Reshaping a nanobody against a Bro-N domain protein

The surface this nanobody covers, on a Bro-N domain-containing protein from Bacteroidales, is a patchwork of loops and neighbouring helices. One loop offers a leucine alongside charged glutamate and lysine side chains. Another presents glycine, valine and phenylalanine, and a third stretch adds threonine, tyrosine and cysteine. Nothing here is measured in a lab: structures and outcomes alike are computed predictions.

Target sequence: MENRGYITITGLENKDEQPIVSVKIENGNVWMTKHELARLFGVFVQTIDANVRSIFKSRLLYDGDVTTTEKQDKSIVTYYNLEAIIFLSFRINTYCTKLFREWVLNSLCEHKRLQEKKPEVLVVFNPGSNRTTISYN

Starting nanobody: ELQLVESGGGLVQAGGSLTVSCAASGFDIDYFIMHWSRQAPGKERELVATIDLSGETKYADTVKGRFTISRDNAKNTLYLQMNSLKPEDTAMYYCARQSNGPPPSYYWGQGTQVTVSG

A model of the two together, with the target as the first chain:
Amino acid sequence: MENRGYITITGLENKDEQPIVSVKIENGNVWMTKHELARLFGVFVQTIDANVRSIFKSRLLYDGDVTTTEKQDKSIVTYYNLEAIIFLSFRINTYCTKLFREWVLNSLCEHKRLQEKKPEVLVVFNPGSNRTTISYN
Amino acid sequence: ELQLVESGGGLVQAGGSLTVSCAASGFDIDYFIMHWSRQAPGKERELVATIDLSGETKYADTVKGRFTISRDNAKNTLYLQMNSLKPEDTAMYYCARQSNGPPPSYYWGQGTQVTVSG
Repeated sequence: MENRGYITITGLENKDEQPIVSVKIENGNVWMTKHELARLFGVFVQTIDANVRSIFKSRLLYDGDVTTTEKQDKSIVTYYNLEAIIFLSFRINTYCTKLFREWVLNSLCEHKRLQEKKPEVLVVFNPGSNRTTISYN
Repeated sequence: ELQLVESGGGLVQAGGSLTVSCAASGFDIDYFIMHWSRQAPGKERELVATIDLSGETKYADTVKGRFTISRDNAKNTLYLQMNSLKPEDTAMYYCARQSNGPPPSYYWGQGTQVTVSG
């Protein structure tokens, strides 16, 4: 599957590093396998399997809406989209899922802020601070 | 300045119990998959137990039911509780940190010797 985006977490190797969540959205989505999700969240693949099964059983998401499959040789590979990945991140409790959930919340808040300043206000963004600042100049 | 320091090894009689520990510094133990492995003289290193970030565990068949991996995140320390010890459990025991990237890479401690006498 080409152009499926990615999610990575780096900066965990040493205490002097700051964790960085990097997300690349392609064609409005991100598509990841269970193995990739297990690696991303730092859990066994069986934990991903159990949570996906529980999400679909509860009808919180529908398989057909958040998955796609691809034949690779004689295997079928299932990919999970960004909505399913976000649901998984709220069901699994690790430091990595916490970092991703924080990225999701910050991304939503930043998106809302940009929309509100759209036509009538010049907003100065202060990169490098630990909060987003809106200036009315 | 990553460091893994194993301790608590020693001589124990068959059927006995022993806990070995691994103190980590330079990183947070709950951010990585952690392992205990062992190496007996003249043999290859073998995986003994694994704990993931969520606290789920896996064991080699040769130790399942006798050994328990655990961690204390506040002390940044990994443990291996070994019960019903056998002479074949005699080995140098190592803790290891597994990176989350593909491919995984490992950082090893220096090991602690466990010797089980019959």

Residues are numbered sequentially along each chain, without an antibody numbering scheme, and belong to the nanobody unless marked as the target's. Its binding loops are CDR1, CDR2 and CDR3. Each step is compared with the parent sequence, the best design up to that point.

Problem 1. Phe32 in CDR1 rests against target Leu12 and Glu13. Asp52 in CDR2 contacts target Val43 and Phe44, hydrogen bonding to the latter's backbone. How do F32M and D52L change predicted affinity?

Solution. They probably lower it sharply, and the nanobody can no longer be placed with confidence. Losing an aromatic ring or a hydrogen bond acceptor could each be responsible.

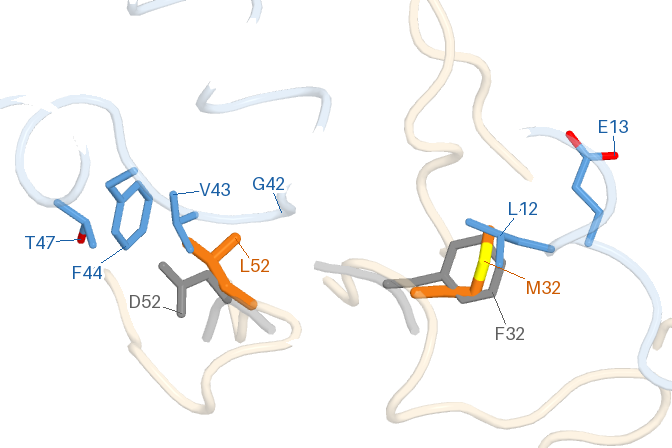
F32M and D52L near target Leu12, Glu13, Val43 and Phe44, with old side chains gray, new ones orange and target residues blue. Each close-up shows one of several predicted models, with close polar atoms joined by dashes; the description keeps to bonds found in a majority of the models.

Problem 2. Lys58 in CDR2 lies against target Phe44 and hydrogen bonds to target Gln46. Would K58S be worth keeping?

Solution. No, predicted binding declines. Serine still touches target Phe44, but the hydrogen bond is gone, probably because it needs a longer side chain.

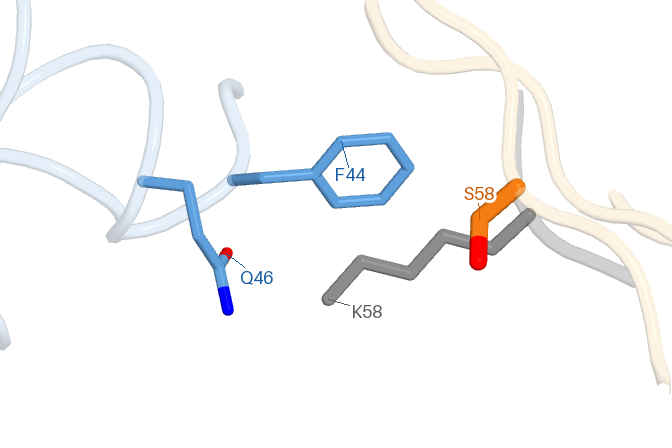
K58S beside target Phe44 and Gln46.

Problem 3. Asp28 in CDR1 only grazes target Lys15, and Pro103 in CDR3 has no consistent partner. Do D28T and P103S leave the target more firmly bound in the model?

Solution. Yes, the predicted hold is firmer, and both join the parent sequence. Thr28 still just grazes the lysine and Ser103 finds no lasting partner, so the contacts do not explain the gain.

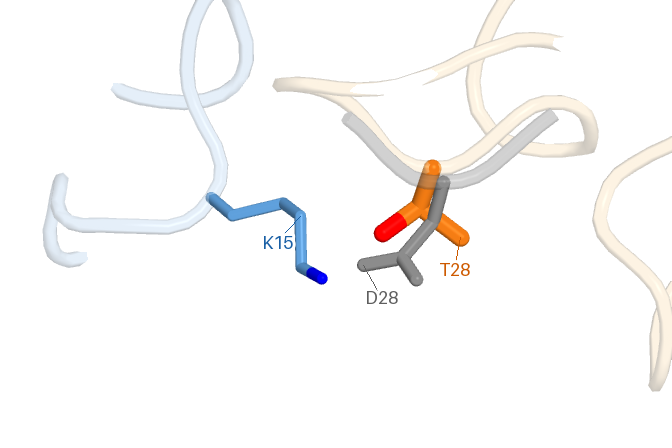
D28T beside target Lys15.

Problem 4. Asp52 sits against target Val43 and Phe44. Its neighbour Leu53 touches target Gly42, Thr94 and Cys96, sharing a backbone hydrogen bond with the glycine. Do D52M and L53Q impair modelled binding?

Solution. Yes, severely, and no reliable bound arrangement emerges. The pair swaps a charged side chain for a greasy one and a greasy one for a polar one, and either may suit this patch poorly.

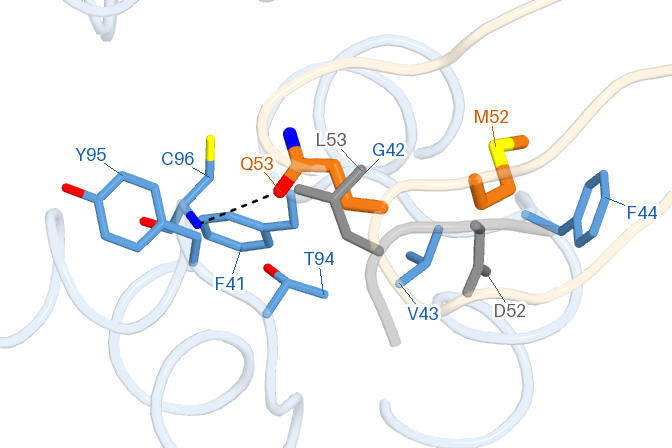
D52M and L53Q among target Gly42, Val43, Phe44, Thr94 and Cys96.

Problem 5. Phe27 in CDR1 brushes target Glu13 and Lys15, while Asp52 bonds to the backbone of target Phe44. Is F27I with D52E favourable or unfavourable?

Solution. It is predicted to be strongly unfavourable, leaving the nanobody's position uncertain. Glutamate keeps the charge but may be too long for that hydrogen bond, though F27I could also contribute.

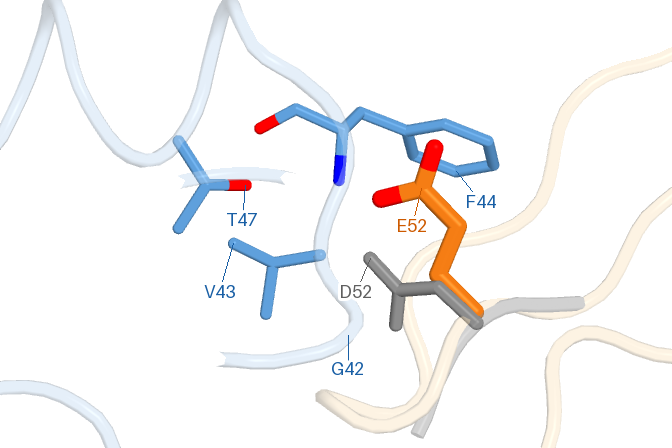
D52E laid onto the parent's pose, near target Val43 and Phe44.

Problem 6. Glu56 in CDR2 leans on target Phe44. What does E56M do to predicted affinity?

Solution. It probably leaves it about the same, so the parent sequence stays. Methionine touches the same residue, and Ile33 picks up contact with target Gly42. The negative charge at position 56 seems dispensable.

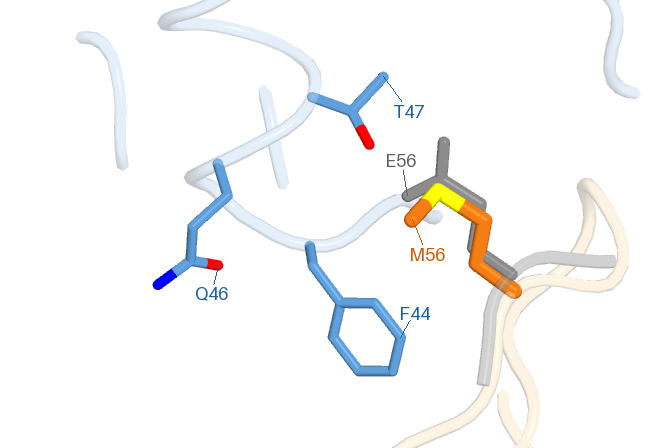
E56M near target Phe44, Gln46 and Thr47.

Problem 7. Tyr31 in CDR1 lies against target Tyr95, and Asn100 in CDR3 just reaches target Leu12. If Y31R and N100R were adopted, would they be worth keeping?

Solution. No, binding is expected to weaken. Arg31 contacts and hydrogen bonds to target Tyr95. Arg100 touches target Leu12 and bonds to the backbones of target Arg39 and Leu40. Pro102 also meets target Arg39, while Leu53 loses target Cys96. The new bonds may not repay the cost of immobilising arginines and stripping away their water.

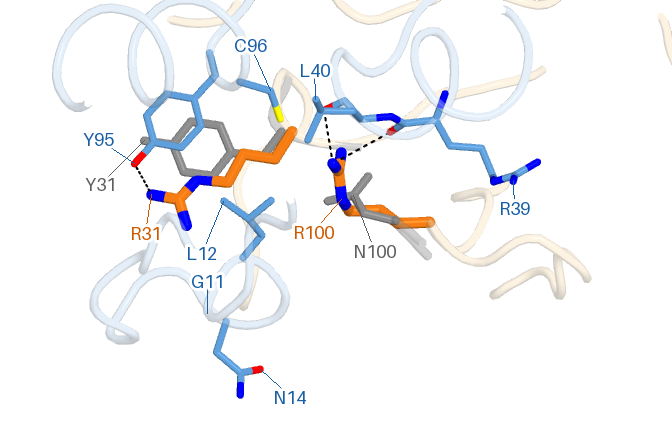
Y31R and N100R with target Leu12, Arg39, Leu40 and Tyr95.

Problem 8. Ser54 in CDR2 skims target Gly42, Val43, Asn93 and Thr94. Is the target predicted to be held more firmly with S54L?

Solution. Yes, and the substitution is carried forward. Leu54 settles against target Val43 and Thr94, plausibly covering nonpolar surface that serine leaves open. Ile33 gains contact with target Gly42. Phe27 and Arg97 now press against target Glu13, although Arg97 gives up its salt bridge to it.

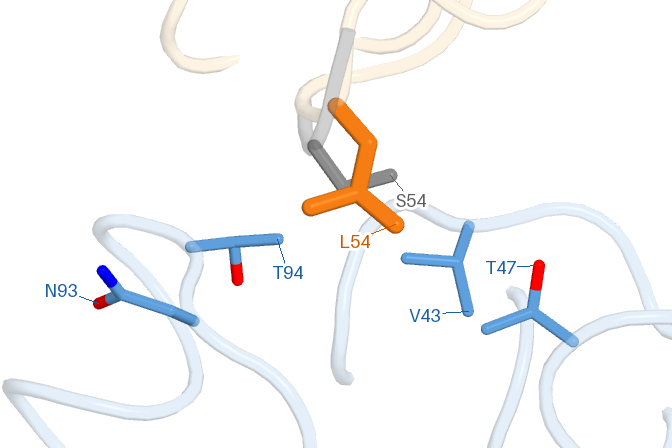
S54L near target Val43, Asn93 and Thr94.

Problem 9. Phe32 covers target Leu12 and Glu13, and Ile33 next to it touches target Gly42. Do F32E and I33T impair binding in the model?

Solution. Yes, predicted binding suffers greatly, with no trustworthy placement on the target. Glutamate would bring a negative charge beside a leucine and another glutamate, a likely mismatch, though the more polar Thr33 may share the blame.

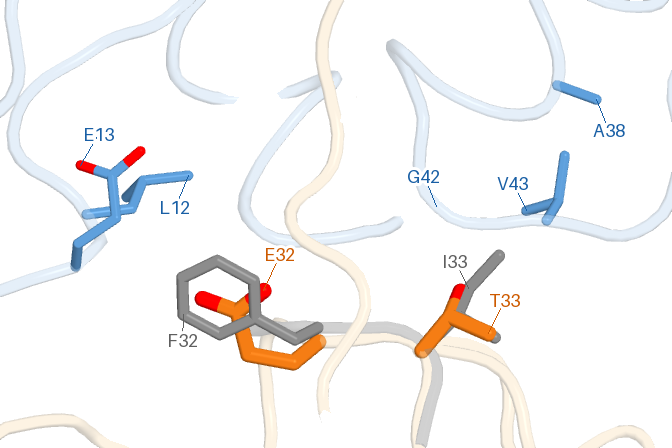
F32E and I33T laid onto the parent's pose, near target Leu12, Glu13 and Gly42.

Problem 10. Phe27 rests on target Glu13, while Ile51 in CDR2 makes no lasting contact. Are F27S and I51L favourable or unfavourable together?

Solution. The prediction is favourable, and both enter the parent sequence. Ser27 and the backbone of Thr28 hydrogen bond to the backbone of target Glu13, and Thr28 lies against target Glu13 and Lys15. In exchange, Gly26 loses its backbone bond to target Lys15, and Arg97 leaves target Glu13. A small residue at position 27 may let the loops pair more closely, though an indirect effect of Leu51, still without a partner, cannot be excluded.

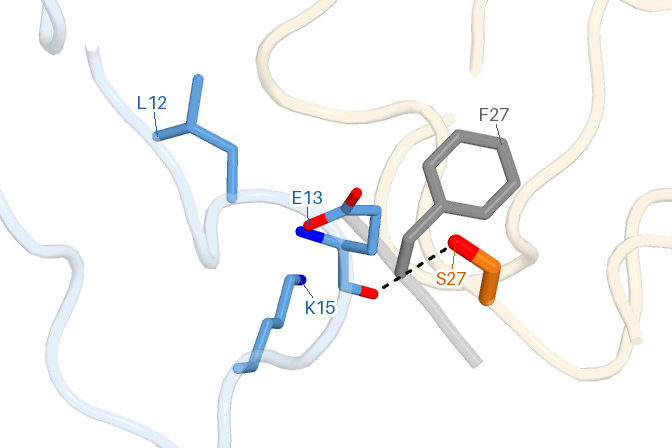
F27S beside target Leu12, Glu13 and Lys15.

Problem 11. Asn100 now hydrogen bonds to the backbone of target Ile9, and Pro104 sits against target Arg39. How do N100R and P104D change expected affinity?

Solution. They probably lower it. Arg100 touches target Leu12 and bonds to the backbone of target Leu40, and Asp104 forms a salt bridge with target Arg39. But Gly101 loses its hydrogen bond to target Arg39, and Thr28 and Ile33 part from target Lys15 and Val43 respectively. The losses seem to outweigh the gains.

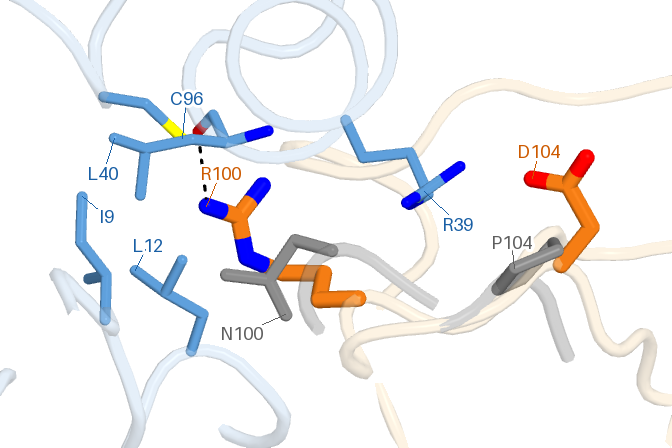
N100R and P104D near target Ile9, Leu12, Arg39 and Leu40.

Problem 12. Ser27 hydrogen bonds to the backbone of target Glu13. Would S27Y be worth adopting?

Solution. No, modelled binding declines. Tyrosine lies on target Glu13 much as phenylalanine does, Gly26 regains its old bond, and Thr28 loses its hold on the target loop. With Leu51 unchanged, this supports the idea that a bulky ring here obstructs the closer pairing.

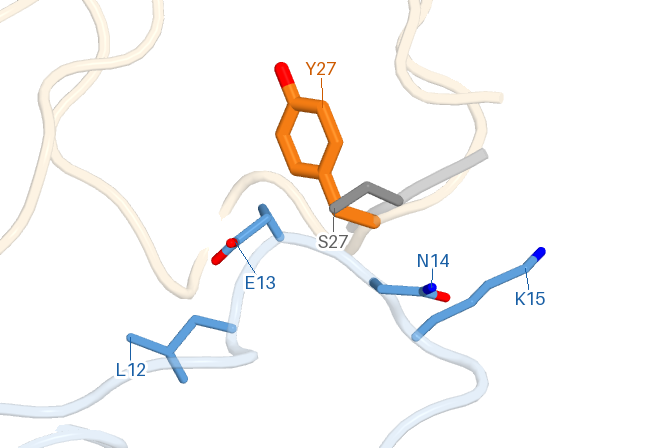
S27Y near target Glu13 and Lys15, with the parent laid onto the new pose.

Problem 13. Ser27 bonds to target Glu13, while Leu53 contacts target Gly42 and Thr94. Do S27H and L53S give a firmer predicted hold than the parent sequence?

Solution. No, a much looser one. His27 bonds to the backbones of target Gly11, Asn14 and Glu17 and touches target Leu12 and Pro19. Ser53 keeps the backbone pairing with target Gly42 and bonds to it through its side chain too. Meanwhile Thr28 stops packing against target Glu13, and Asp30 loses its salt bridge to target Lys15. A disturbed CDR1 or the missing leucine bulk could explain the drop.

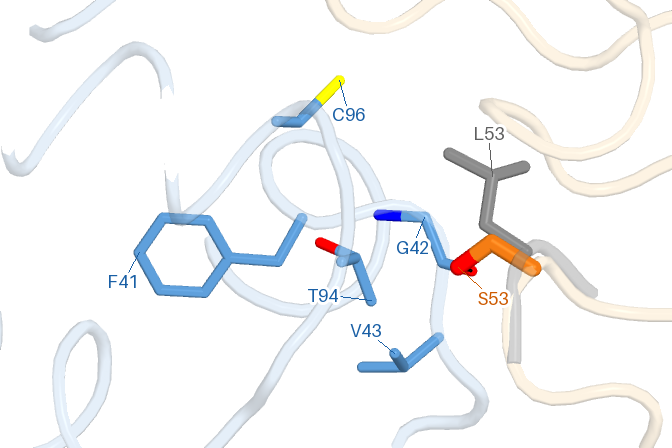
L53S near target Gly42, Thr94 and Cys96.

Problem 14. Asp30 in CDR1 lies against target Lys15 and pairs with its charge, while Ser103 brushes target Arg39. Do D30W and S103Q impair predicted binding?

Solution. Yes, they do. Trp30 still touches the lysine but cannot form a salt bridge, and Gln103 remains at the fringe. The lost charge pair is the likelier cause, although the substitutions are not tested separately.

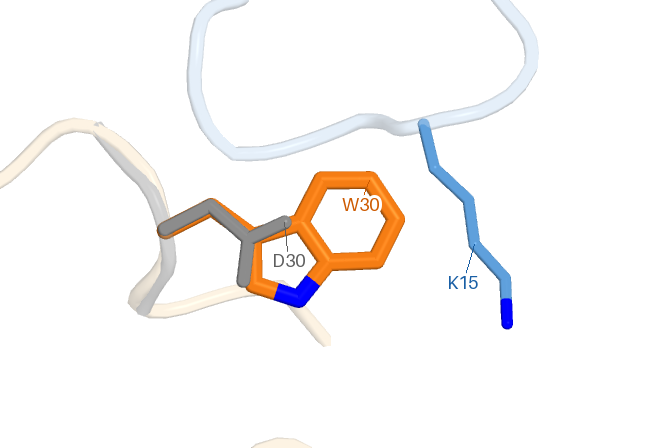
D30W beside target Lys15.

Problem 15. Phe32 spans target Leu12 and Glu13. Is F32L favourable or unfavourable for computed binding?

Solution. It is strongly unfavourable. Leucine reaches only target Leu12, the nanobody shifts, and Ser27 and Thr28 lose their bonds to target Glu13. Being hydrophobic is apparently not enough here, and the broad, flat ring may brace the rest of CDR1.

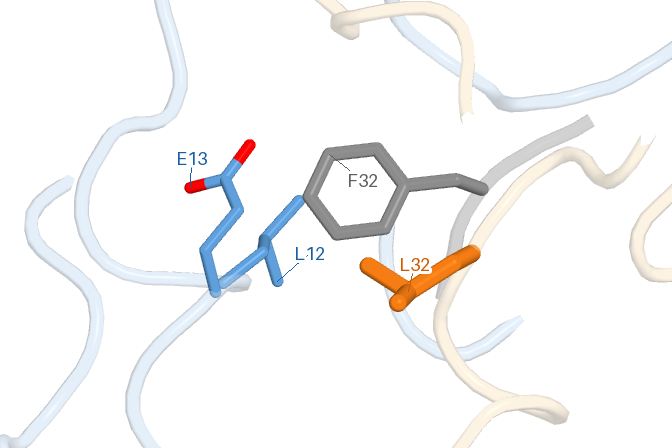
F32L beside target Leu12 and Glu13.

Problem 16. Thr28 lies along target Glu13 and Lys15, and Asn100 bonds to the backbone of target Ile9. What do T28L and N100D do to predicted affinity?

Solution. They probably lower it a great deal. Leu28 keeps threonine's contacts, but Ser27 loses its hydrogen bond and Asp30 its salt bridge. Asp100 gives up target Ile9 and sits near the like-charged target Glu13. Repulsion is a plausible cause, as is crowding by the leucine.

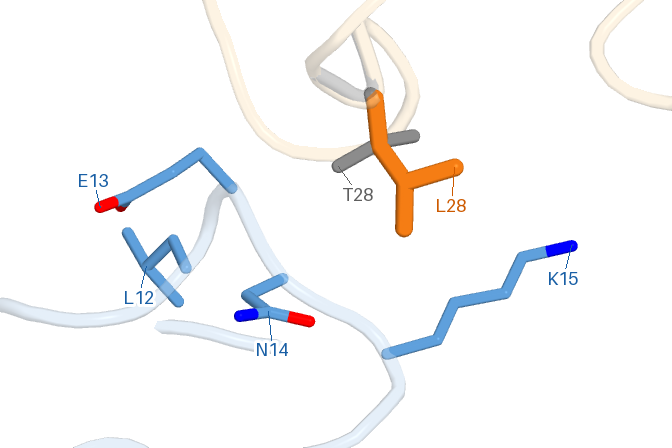
T28L near target Glu13, Asn14 and Lys15.

Problem 17. Ser27 bonds to target Glu13, and Tyr31 rests on target Leu12 and Tyr95. Would S27F with Y31S be worth keeping?

Solution. No, predicted binding falls steeply. Phe27 lies on target Glu13 and Thr28 loses its contacts, echoing S27Y. Ser31 hardly reaches the tyrosine's former partners, so lost packing there probably adds to the cost.

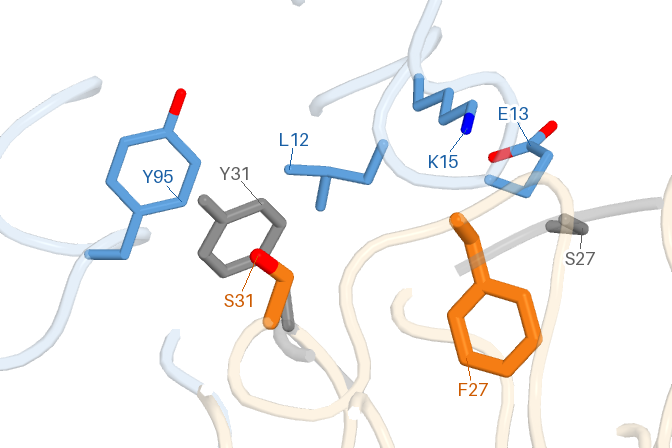
S27F and Y31S with target Leu12, Glu13, Lys15 and Tyr95.

Problem 18. Leu53 fits against target Gly42 and Thr94, pairing backbones with the glycine. Does L53Y leave the target more firmly bound in the model?

Solution. No, the predicted hold is far weaker. Tyr53 keeps the backbone bond and touches target Thr94 and Tyr95, but no longer packs against the glycine. Despite contacts gained elsewhere, the ring may be too large to seat as leucine does.

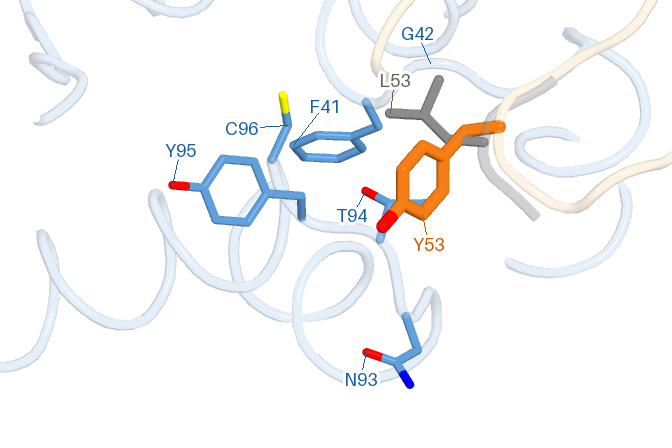
L53Y near target Gly42, Thr94 and Tyr95.

The best design overall comes from step 10. It carries F27S, D28T, I51L, S54L and P103S, ranks far above the start in predicted binding, and has a confidently modelled interface.

Final sequence: ELQLVESGGGLVQAGGSLTVSCAASGSTIDYFIMHWSRQAPGKERELVATLDLLGETKYADTVKGRFTISRDNAKNTLYLQMNSLKPEDTAMYYCARQSNGPSPSYYWGQGTQVTVSG

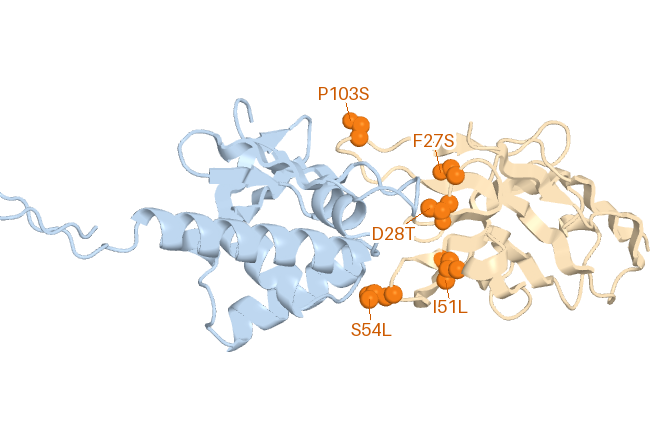
The final complex, with the target pale blue, the nanobody pale orange and side chains that differ from the start as orange spheres.

What does this target want from a binder? Along its Leu12 to Lys15 loop, the predictions favour a closely fitted CDR1: a small serine at 27 that allows backbone pairing by Thr28, an acidic residue at 30 facing target Lys15, and aromatic rings at 31 and 32. The evidence is clearest at 27 and 32, where single substitutions isolate the effect.

Around target Gly42 to Phe44 and Thr94, they favour leucines at 53 and 54, with a long lysine at 58 reaching target Gln46. The short, acidic Asp52 looks worth preserving, although it is only ever changed alongside another residue. Position 56 accepts glutamate or methionine. In CDR3, the preferred design keeps Asn100 by target Ile9, and Gly101, Pro102 and Pro104 around target Arg39.

The predictions argue against bulky rings at 27 or 53, a smaller side chain at 32 and, less certainly, either charge at 100. They also caution against adding hydrogen bonds or salt bridges at the expense of contacts the loops already make.